# Side-chain changes in a nanobody directed at a Haloarculaceae NUDIX protein

A tryptophan at the very end of the chain marks one edge of the site on this target, a NUDIX domain-containing protein from Haloarculaceae. Just before it runs a helix that displays a leucine among glutamates and arginines. All structures here are computer models, and every effect on binding is predicted from them rather than measured.

Target sequence: MSDDRAYVCNVEGAVSNGSAYLLGMRSHEEEHAAGELSLIGGTVDAETDGDVLQATVRREIREETTVEVGEMAYVESHQFHTDDGTPVVNVVFLCQYESGTAVAAEPEEIASVQWMSAKEITSHPDTQPWTRRSVEKAERRRLELGW

Starting nanobody: QVQLVESGGGLVQAGGSLRLSCAASGNISKFAEVGWYRQTPGSQRELVATINKAKGLWAGNTNYVDSVKGRFTISGDNAKNTVYLQMSSLKPEDTAVYYCNLDQIPEDDPEIYDYWGQGTQVTVSS

Computed backbone of the complex, before any changes:
Amino acid sequence: MSDDRAYVCNVEGAVSNGSAYLLGMRSHEEEHAAGELSLIGGTVDAETDGDVLQATVRREIREETTVEVGEMAYVESHQFHTDDGTPVVNVVFLCQYESGTAVAAEPEEIASVQWMSAKEITSHPDTQPWTRRSVEKAERRRLELGW
Amino acid sequence: QVQLVESGGGLVQAGGSLRLSCAASGNISKFAEVGWYRQTPGSQRELVATINKAKGLWAGNTNYVDSVKGRFTISGDNAKNTVYLQMSSLKPEDTAVYYCNLDQIPEDDPEIYDYWGQGTQVTVSS
Repeated sequence: MSDDRAYVCNVEGAVSNGSAYLLGMRSHEEEHAAGELSLIGGTVDAETDGDVLQATVRREIREETTVEVGEMAYVESHQFHTDDGTPVVNVVFLCQYESGTAVAAEPEEIASVQWMSAKEITSHPDTQPWTRRSVEKAERRRLELGW
Repeated sequence: QVQLVESGGGLVQAGGSLRLSCAASGNISKFAEVGWYRQTPGSQRELVATINKAKGLWAGNTNYVDSVKGRFTISGDNAKNTVYLQMSSLKPEDTAVYYCNLDQIPEDDPEIYDYWGQGTQVTVSS
């Protein structure tokens, strides 16, 4: 019999406008990561068609921040388990900002959004190690692409 | 190890022009970005303009803060390993210390390394 392990698929967008990245401050009312700086993202669901990972991250960014993005580039993927043991694969994309004013459009999930340099993010006390690593890799990718 | 030396600051009348230079010594990666920042006393440094490399040349993407768009131009000279900030139509509110910053990724090292110059004063009189 084949392995019956299944993963929840999550995507995040490192949205850059020049050298600045769009970060959200998680609301204290969230079940996890309250008060943390995080990339914008969400879970892939069955209603997404086409390039499902890219389409999901584009939709989540628009819904949560009212920002539209253009080109995307793969940054990394990693896995972890939630506290209840659910395996997750998270895929991070570098996303070029295209238009829109960034606002926290779902304030019960994200209390605020802000543009920060990679240096500001990686030195911030509310940035968790995995977000720091993702931002470092996104910045590397951006410099490699000349974006 | 890279060192950055800014030059070209000084006193200028409003409406005038200056060109700042950021000369880099040492080995600069093909994956690099230079930013000009400015700072007034009591404030945080403000990003002014950036240029990155494309295909190993200072010819990549450029970005500007809104307050300087159309007045400042960032560019690079690969032969001299120098990045310039051409400032035109200067205003008293452009008065600040201007700093050059380099971020780069060496080809054989996963870390991003950043370097700062010492700063050069620009003073715009009315």

Residues are numbered sequentially along each chain, not by an antibody scheme. At the start, the nanobody's CDR1 and CDR3 loops meet the target helix from Glu139 to Glu144, and CDR3 also reaches target Lys119. Binder Asn52 and Asn61 lie against the target's tail, Gly146 and Trp147. Each design is built on and compared with the working design, the best so far.

## 1. Ala54→Ile + Ile105→Val

Put simply, Ala54→Ile + Ile105→Val is predicted to leave the binder holding the target about as tightly as before. In CDR2, Ala54 has no stable contact, whereas the larger isoleucine reaches target Gly146. In CDR3, valine keeps the contacts of Ile105 with target Arg140 and Leu143, and binder Ile112 also comes to rest on Arg140. The added packing brings no evident benefit, and neither change is kept.

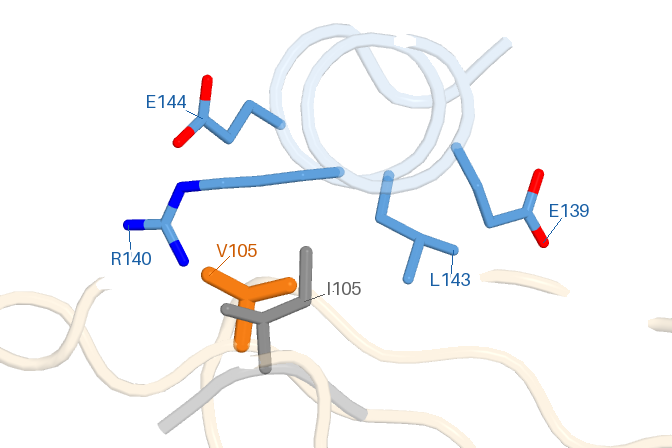
Ile105→Val, with the old side chain in gray, the new one in orange, and target Glu139, Arg140, Leu143 and Glu144 in blue. Here and below, any dashes link polar atoms that lie close in one sampled model; the text counts only contacts that most of the models share.

## 2. Ala54→Ile + Glu111→Gly

The bottom line on Ala54→Ile + Glu111→Gly: predicted binding is essentially unaffected. Ile54 again lies against target Gly146, but binder Asn52 loses its hydrogen bond to that residue's backbone. In CDR3, Glu111 has no lasting contact, while the glycine forms a backbone hydrogen bond to target Arg140. The gains and the loss may offset each other, and the starting sequence remains the working design.

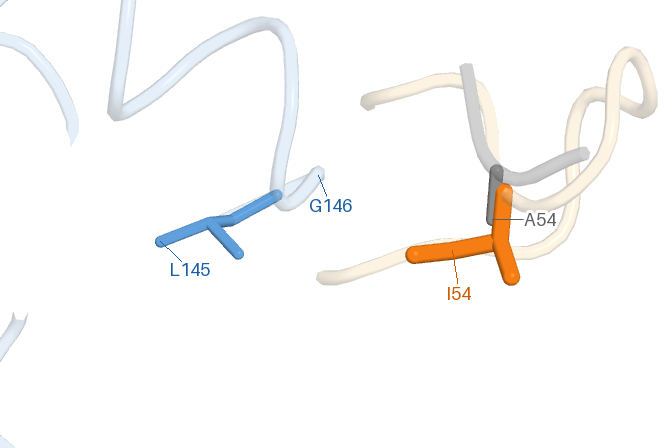
Ala54→Ile beside target Leu145 and Gly146.

## 3. Ile105→Val + Glu111→Asp

The Ile105→Val + Glu111→Asp variant shows no real gain or loss in modelled binding. Each change removes one carbon and preserves the character of the side chain. Val105 still rests on target Arg140 and Leu143, and Asp111 only grazes Arg140, where the glutamate has no regular partner. The interface is much the same, and the pair is not adopted.

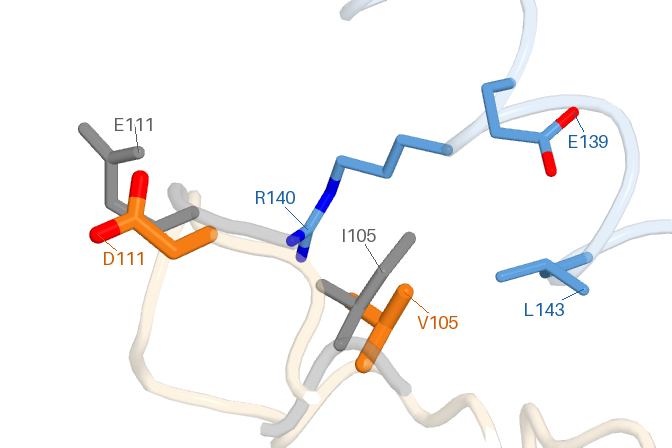
Ile105→Val + Glu111→Asp with target Glu139, Arg140 and Leu143.

## 4. Ala54→Ile

On its own, Ala54→Ile is predicted to make the binder hold the target less tightly. The original alanine has no stable contact to lose, and the variant cannot be placed reliably on the target. The contacts therefore do not explain why isoleucine is costly alone yet tolerated in designs 1 and 2. Ala54 stays.

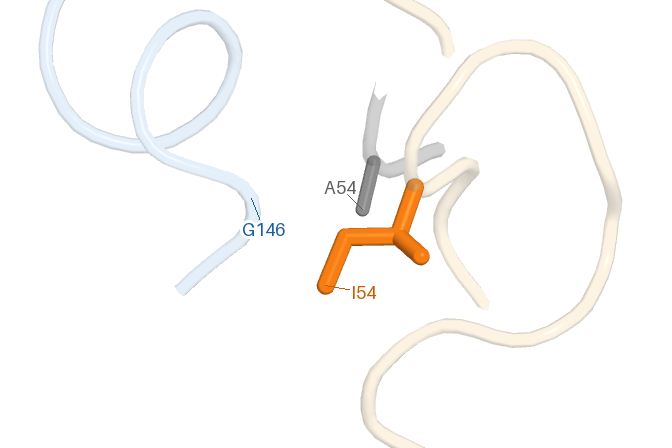
Ala54→Ile near target Gly146.

## 5. Asp103→Glu

The net result of Asp103→Glu is little change in computed binding. Asp103, in CDR3, forms a salt bridge with target Lys119 but sits near the negative charge of target Glu139. The longer glutamate gives up that bridge and leans on target Glu139 and Leu143. Binder Asp114 now pairs with Lys119, while binder Glu33 loses contact with Leu143. Either acid leaves like charges close together, which may be why the extra reach does not help. The change is set aside.

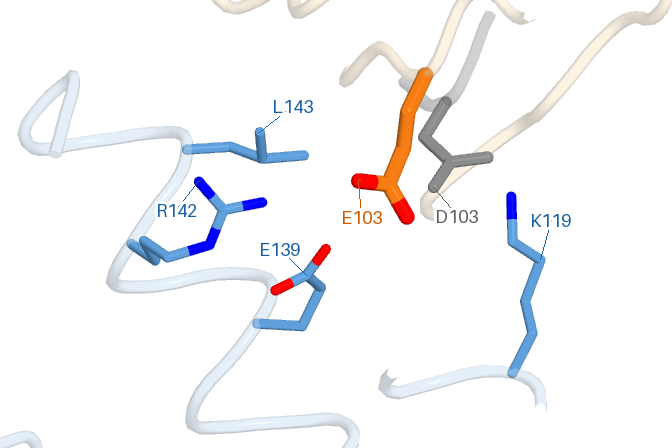
Asp103→Glu among target Lys119, Glu139, Arg142 and Leu143.

## 6. Glu33→Tyr + Ile105→Trp

The Glu33→Tyr + Ile105→Trp variant is dropped, as it is predicted to bind worse. In the working design, Glu33 of CDR1 forms a salt bridge with target Arg142 and touches Leu143, although it lies near the like-charged Glu139. Binder Ile105 covers target Arg140 and Leu143. No dependable model of the new complex emerges. Two large rings may crowd the helix, but their separate effects are unknown.

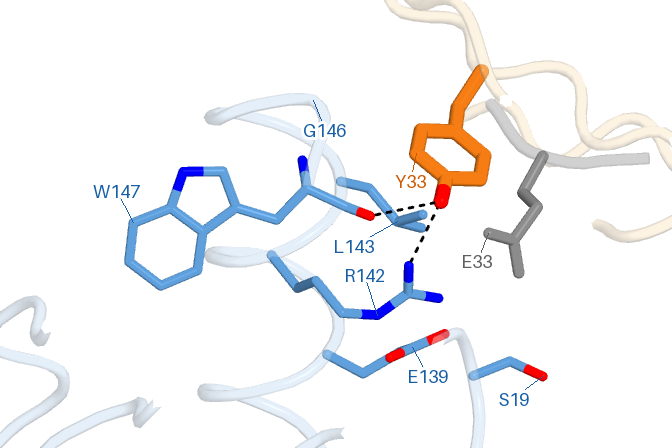
Glu33→Tyr with target Glu139, Arg142, Leu143 and Trp147.

## 7. Val34→Leu + Asp103→Tyr

In short, Val34→Leu + Asp103→Tyr is predicted to make the binder grip the target more tightly. Position 34, in CDR1, has no consistent target contact with either side chain. Tyr103 gives up the aspartate's salt bridge to target Lys119, lies against target Ser19, Glu139 and Leu143, and hydrogen-bonds to Glu139. Tyrosine plausibly suits this spot because it removes a repulsive charge, offers a donor to the carboxylate and covers the leucine with its ring.

The binder also shifts. Its Phe31 reaches target Arg140 and its Asn61 hydrogen-bonds to the backbone of target Gly146, a bond that Asn52 loses, while its Glu33 moves away from target Glu139 and Leu143. The credit cannot be divided between the two changes, and both enter the working design.

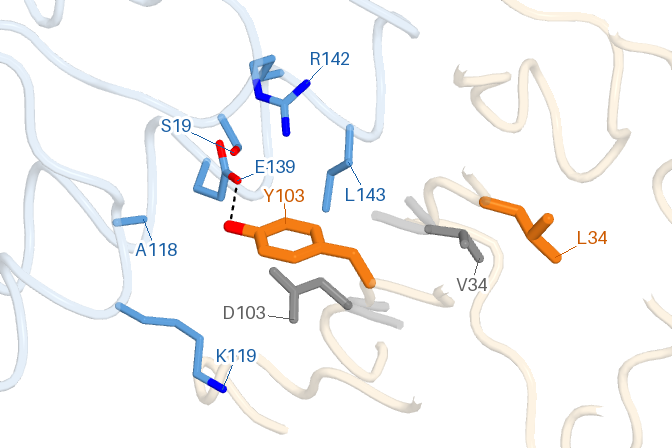
Val34→Leu + Asp103→Tyr with target Ser19, Lys119, Glu139 and Leu143.

## 8. Glu33→Trp

The bottom line on Glu33→Trp: much poorer predicted binding. The change removes the salt bridge to target Arg142, and the variant has no well-defined position on the target. Lost charge, added bulk or both could be responsible, which would also fit the tyrosine in design 6. Glu33 is retained.

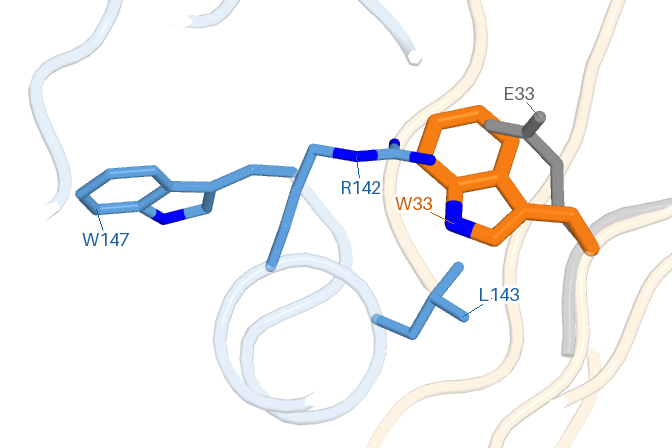
Glu33→Trp, laid onto the earlier design's pose, with target Arg142, Leu143 and Trp147.

## 9. Phe31→Thr + Asn52→Ser

The Phe31→Thr + Asn52→Ser variant is discarded, with far weaker binding expected. Phe31, in CDR1, spreads across target Arg140, Leu143 and Glu144, and Asn52, in CDR2, sits against target Gly146. Both replacements are smaller and probably cover less of these surfaces. The new complex is too uncertain to confirm this, and neither change can be singled out.

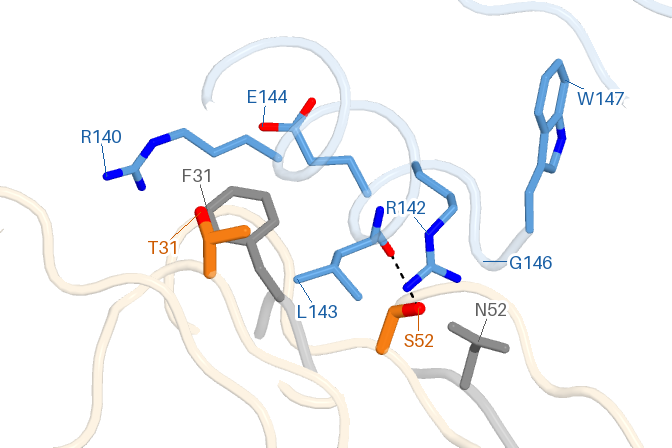
Phe31→Thr + Asn52→Ser with target Arg140, Leu143, Glu144, Gly146 and Trp147.

## 10. Asp114→Phe

Put simply, Asp114→Phe is predicted to make the binder hold the target far less tightly. This CDR3 aspartate forms a salt bridge with target Lys119 in the working design, and phenylalanine has no charge with which to replace it. With Asp103 already gone, the lysine may be left without an acidic partner, although the variant yields no trustworthy structure. Asp114 stays.

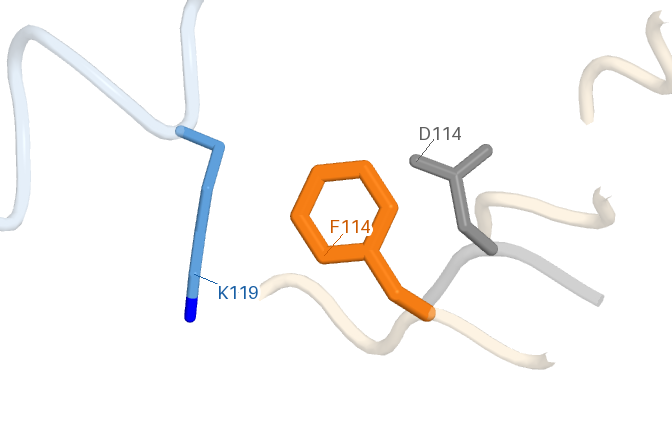
Asp114→Phe beside target Lys119.

## 11. Ile105→Tyr + Asp109→Tyr

The net result of Ile105→Tyr + Asp109→Tyr is a large fall in computed binding. Ile105 fits against target Glu139, Arg140 and Leu143, whereas the tyrosine meets Arg140 and Glu144. Further along CDR3, Asp109 has a backbone hydrogen bond to target Arg140, but Tyr109 makes no persistent contact.

Binder Ile112 gains contact with target Glu139, yet binder Phe31 leaves Arg140 and binder Asn61 loses part of its hold on Gly146. As in design 6, a ring at position 105 may be too large, though neither design tests it alone. The pair is rejected.

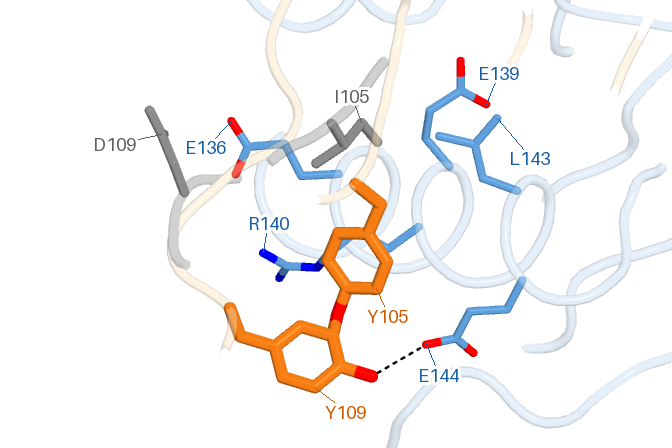
Ile105→Tyr + Asp109→Tyr with target Glu139, Arg140, Leu143 and Glu144.

## 12. Ile105→Val + Glu111→Gly

The Ile105→Val + Glu111→Gly variant is predicted to bind better and becomes the working design. Val105 stays on target Glu139 and Arg140 but no longer reaches Leu143. Gly111 makes a backbone hydrogen bond to target Glu136, where the glutamate has no stable contact. Binder Ile112 gains target Glu139, and binder Asn52 trades its contact with Gly146 for a hydrogen bond to the Leu143 backbone. Binder Glu33 loses its salt bridge, and binder Asn61 its main-chain bond with target Gly146.

Glycine's flexibility and lack of charge may let CDR3 settle against an acidic stretch of the helix. Both changes also appear in earlier neutral designs, so the benefit seems to depend on their pairing or on the changes from design 7.

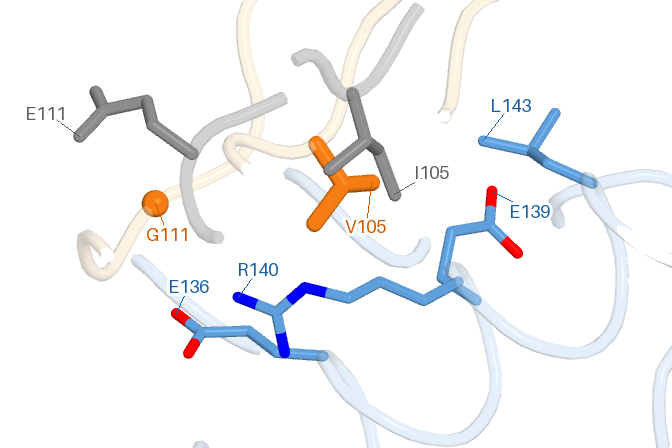
Ile105→Val + Glu111→Gly with target Glu136, Glu139, Arg140 and Leu143.

## 13. Tyr103→Val

In short, Tyr103→Val is expected to make the binder grip the target much less tightly. Valine still touches target Leu143 but loses both the hydrogen bond and the packing with Glu139. The binder shifts: its Phe31 leaves target Arg140, and its Asn52 and Asn61 lose hydrogen bonds to the target backbone. Binder Glu33 regains target Arg142 and binder Val105 regains Leu143, without making up the loss.

This single change shows that Tyr103 matters in the models, probably because its reach and hydroxyl supply what a short hydrophobic group or an acid cannot. The tyrosine is retained.

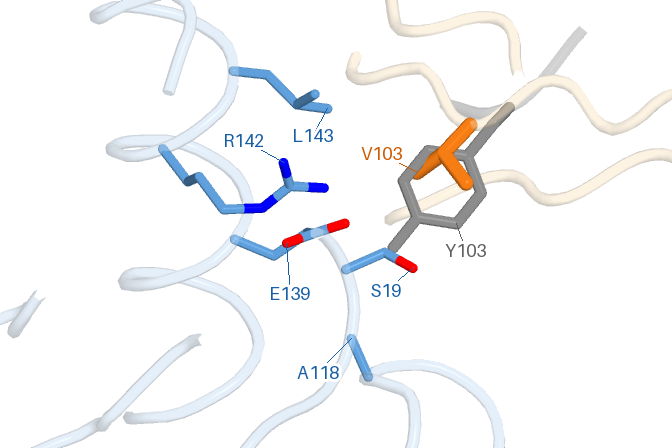
Tyr103→Val with target Ser19, Ala118, Glu139, Arg142 and Leu143.

## 14. Pro110→Glu + Ile112→Leu

The bottom line on Pro110→Glu + Ile112→Leu: poorer modelled binding. In CDR3, Pro110 only brushes target Glu136, and the glutamate only brushes Arg140. Ile112 spans target Ala118, Lys119 and Thr122 on one helix and Glu136 and Glu139 on the other, while leucine keeps only the two glutamates. Its different branching may fit less well between the helices, though losing the rigid proline could also loosen the loop. Neither change is kept.

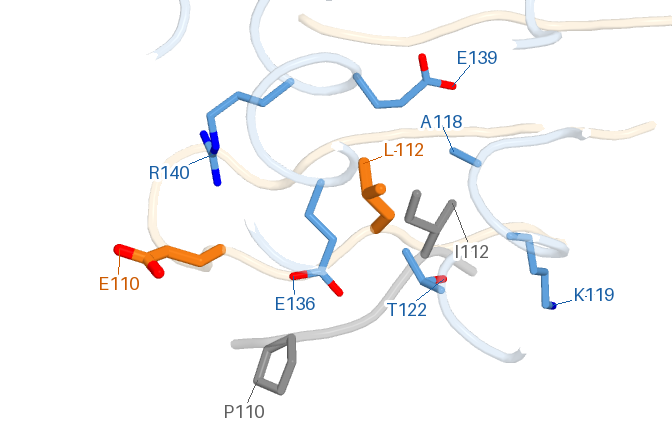
Pro110→Glu + Ile112→Leu with target Ala118, Lys119, Thr122, Glu136, Glu139 and Arg140.

## 15. Ala32→Val

The Ala32→Val variant is kept, with stronger binding predicted. Both side chains make only glancing contact with target Leu143, so direct packing does not explain the gain. Valine may instead adjust CDR1 and its neighbours. Binder Asn52 returns to target Gly146 and moves its hydrogen bond from the Leu143 backbone to that of Trp147. Binder Asn61 recovers its main-chain bond with Gly146 while losing its other contacts there.

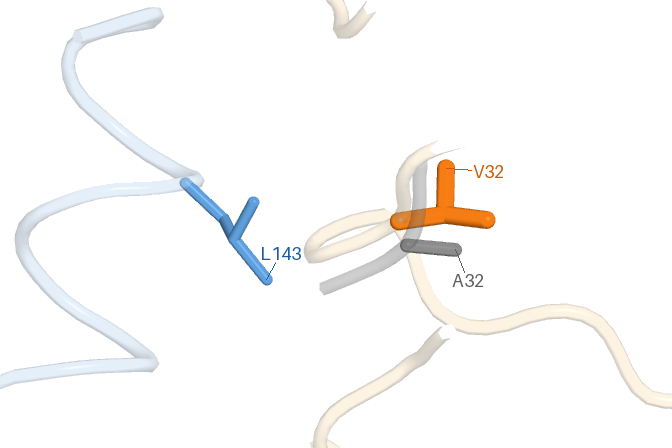
Ala32→Val beside target Leu143.

## The final design

Design 15 is the best overall and carries Ala32→Val + Val34→Leu + Asp103→Tyr + Ile105→Val + Glu111→Gly. It is predicted to bind far better than the starting nanobody, and its interface is modelled with moderate confidence.

Final sequence: QVQLVESGGGLVQAGGSLRLSCAASGNISKFVELGWYRQTPGSQRELVATINKAKGLWAGNTNYVDSVKGRFTISGDNAKNTVYLQMSSLKPEDTAVYYCNLYQVPEDDPGIYDYWGQGTQVTVSS

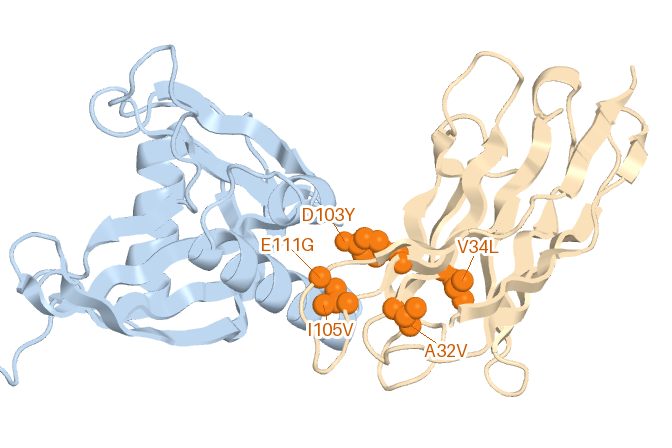
The whole final complex, with the target in pale blue, the binder in pale orange and the side chains that differ from the start as orange spheres.

## What this target wants from a binder

The predictions favor uncharged side chains over target Glu139, Arg140 and Leu143. On the binder, that means a tyrosine at 103 to pack and hydrogen-bond, a phenylalanine at 31, and a compact branched residue at 105. They also favor valine at 32, glycine at 111 alongside Val105, isoleucine at 112 between the helices, and an acid at 114 facing target Lys119. Binder Asn52 and Asn61 supply hydrogen bonds to the backbone of the target's tail.

The predictions argue against aromatic replacements at binder positions 33 and 114, and against an acid or a short hydrophobic residue at 103. On the weaker evidence of paired changes, they also discourage rings at 105 and 109, smaller residues at 31 and 52, and replacing Pro110 and Ile112.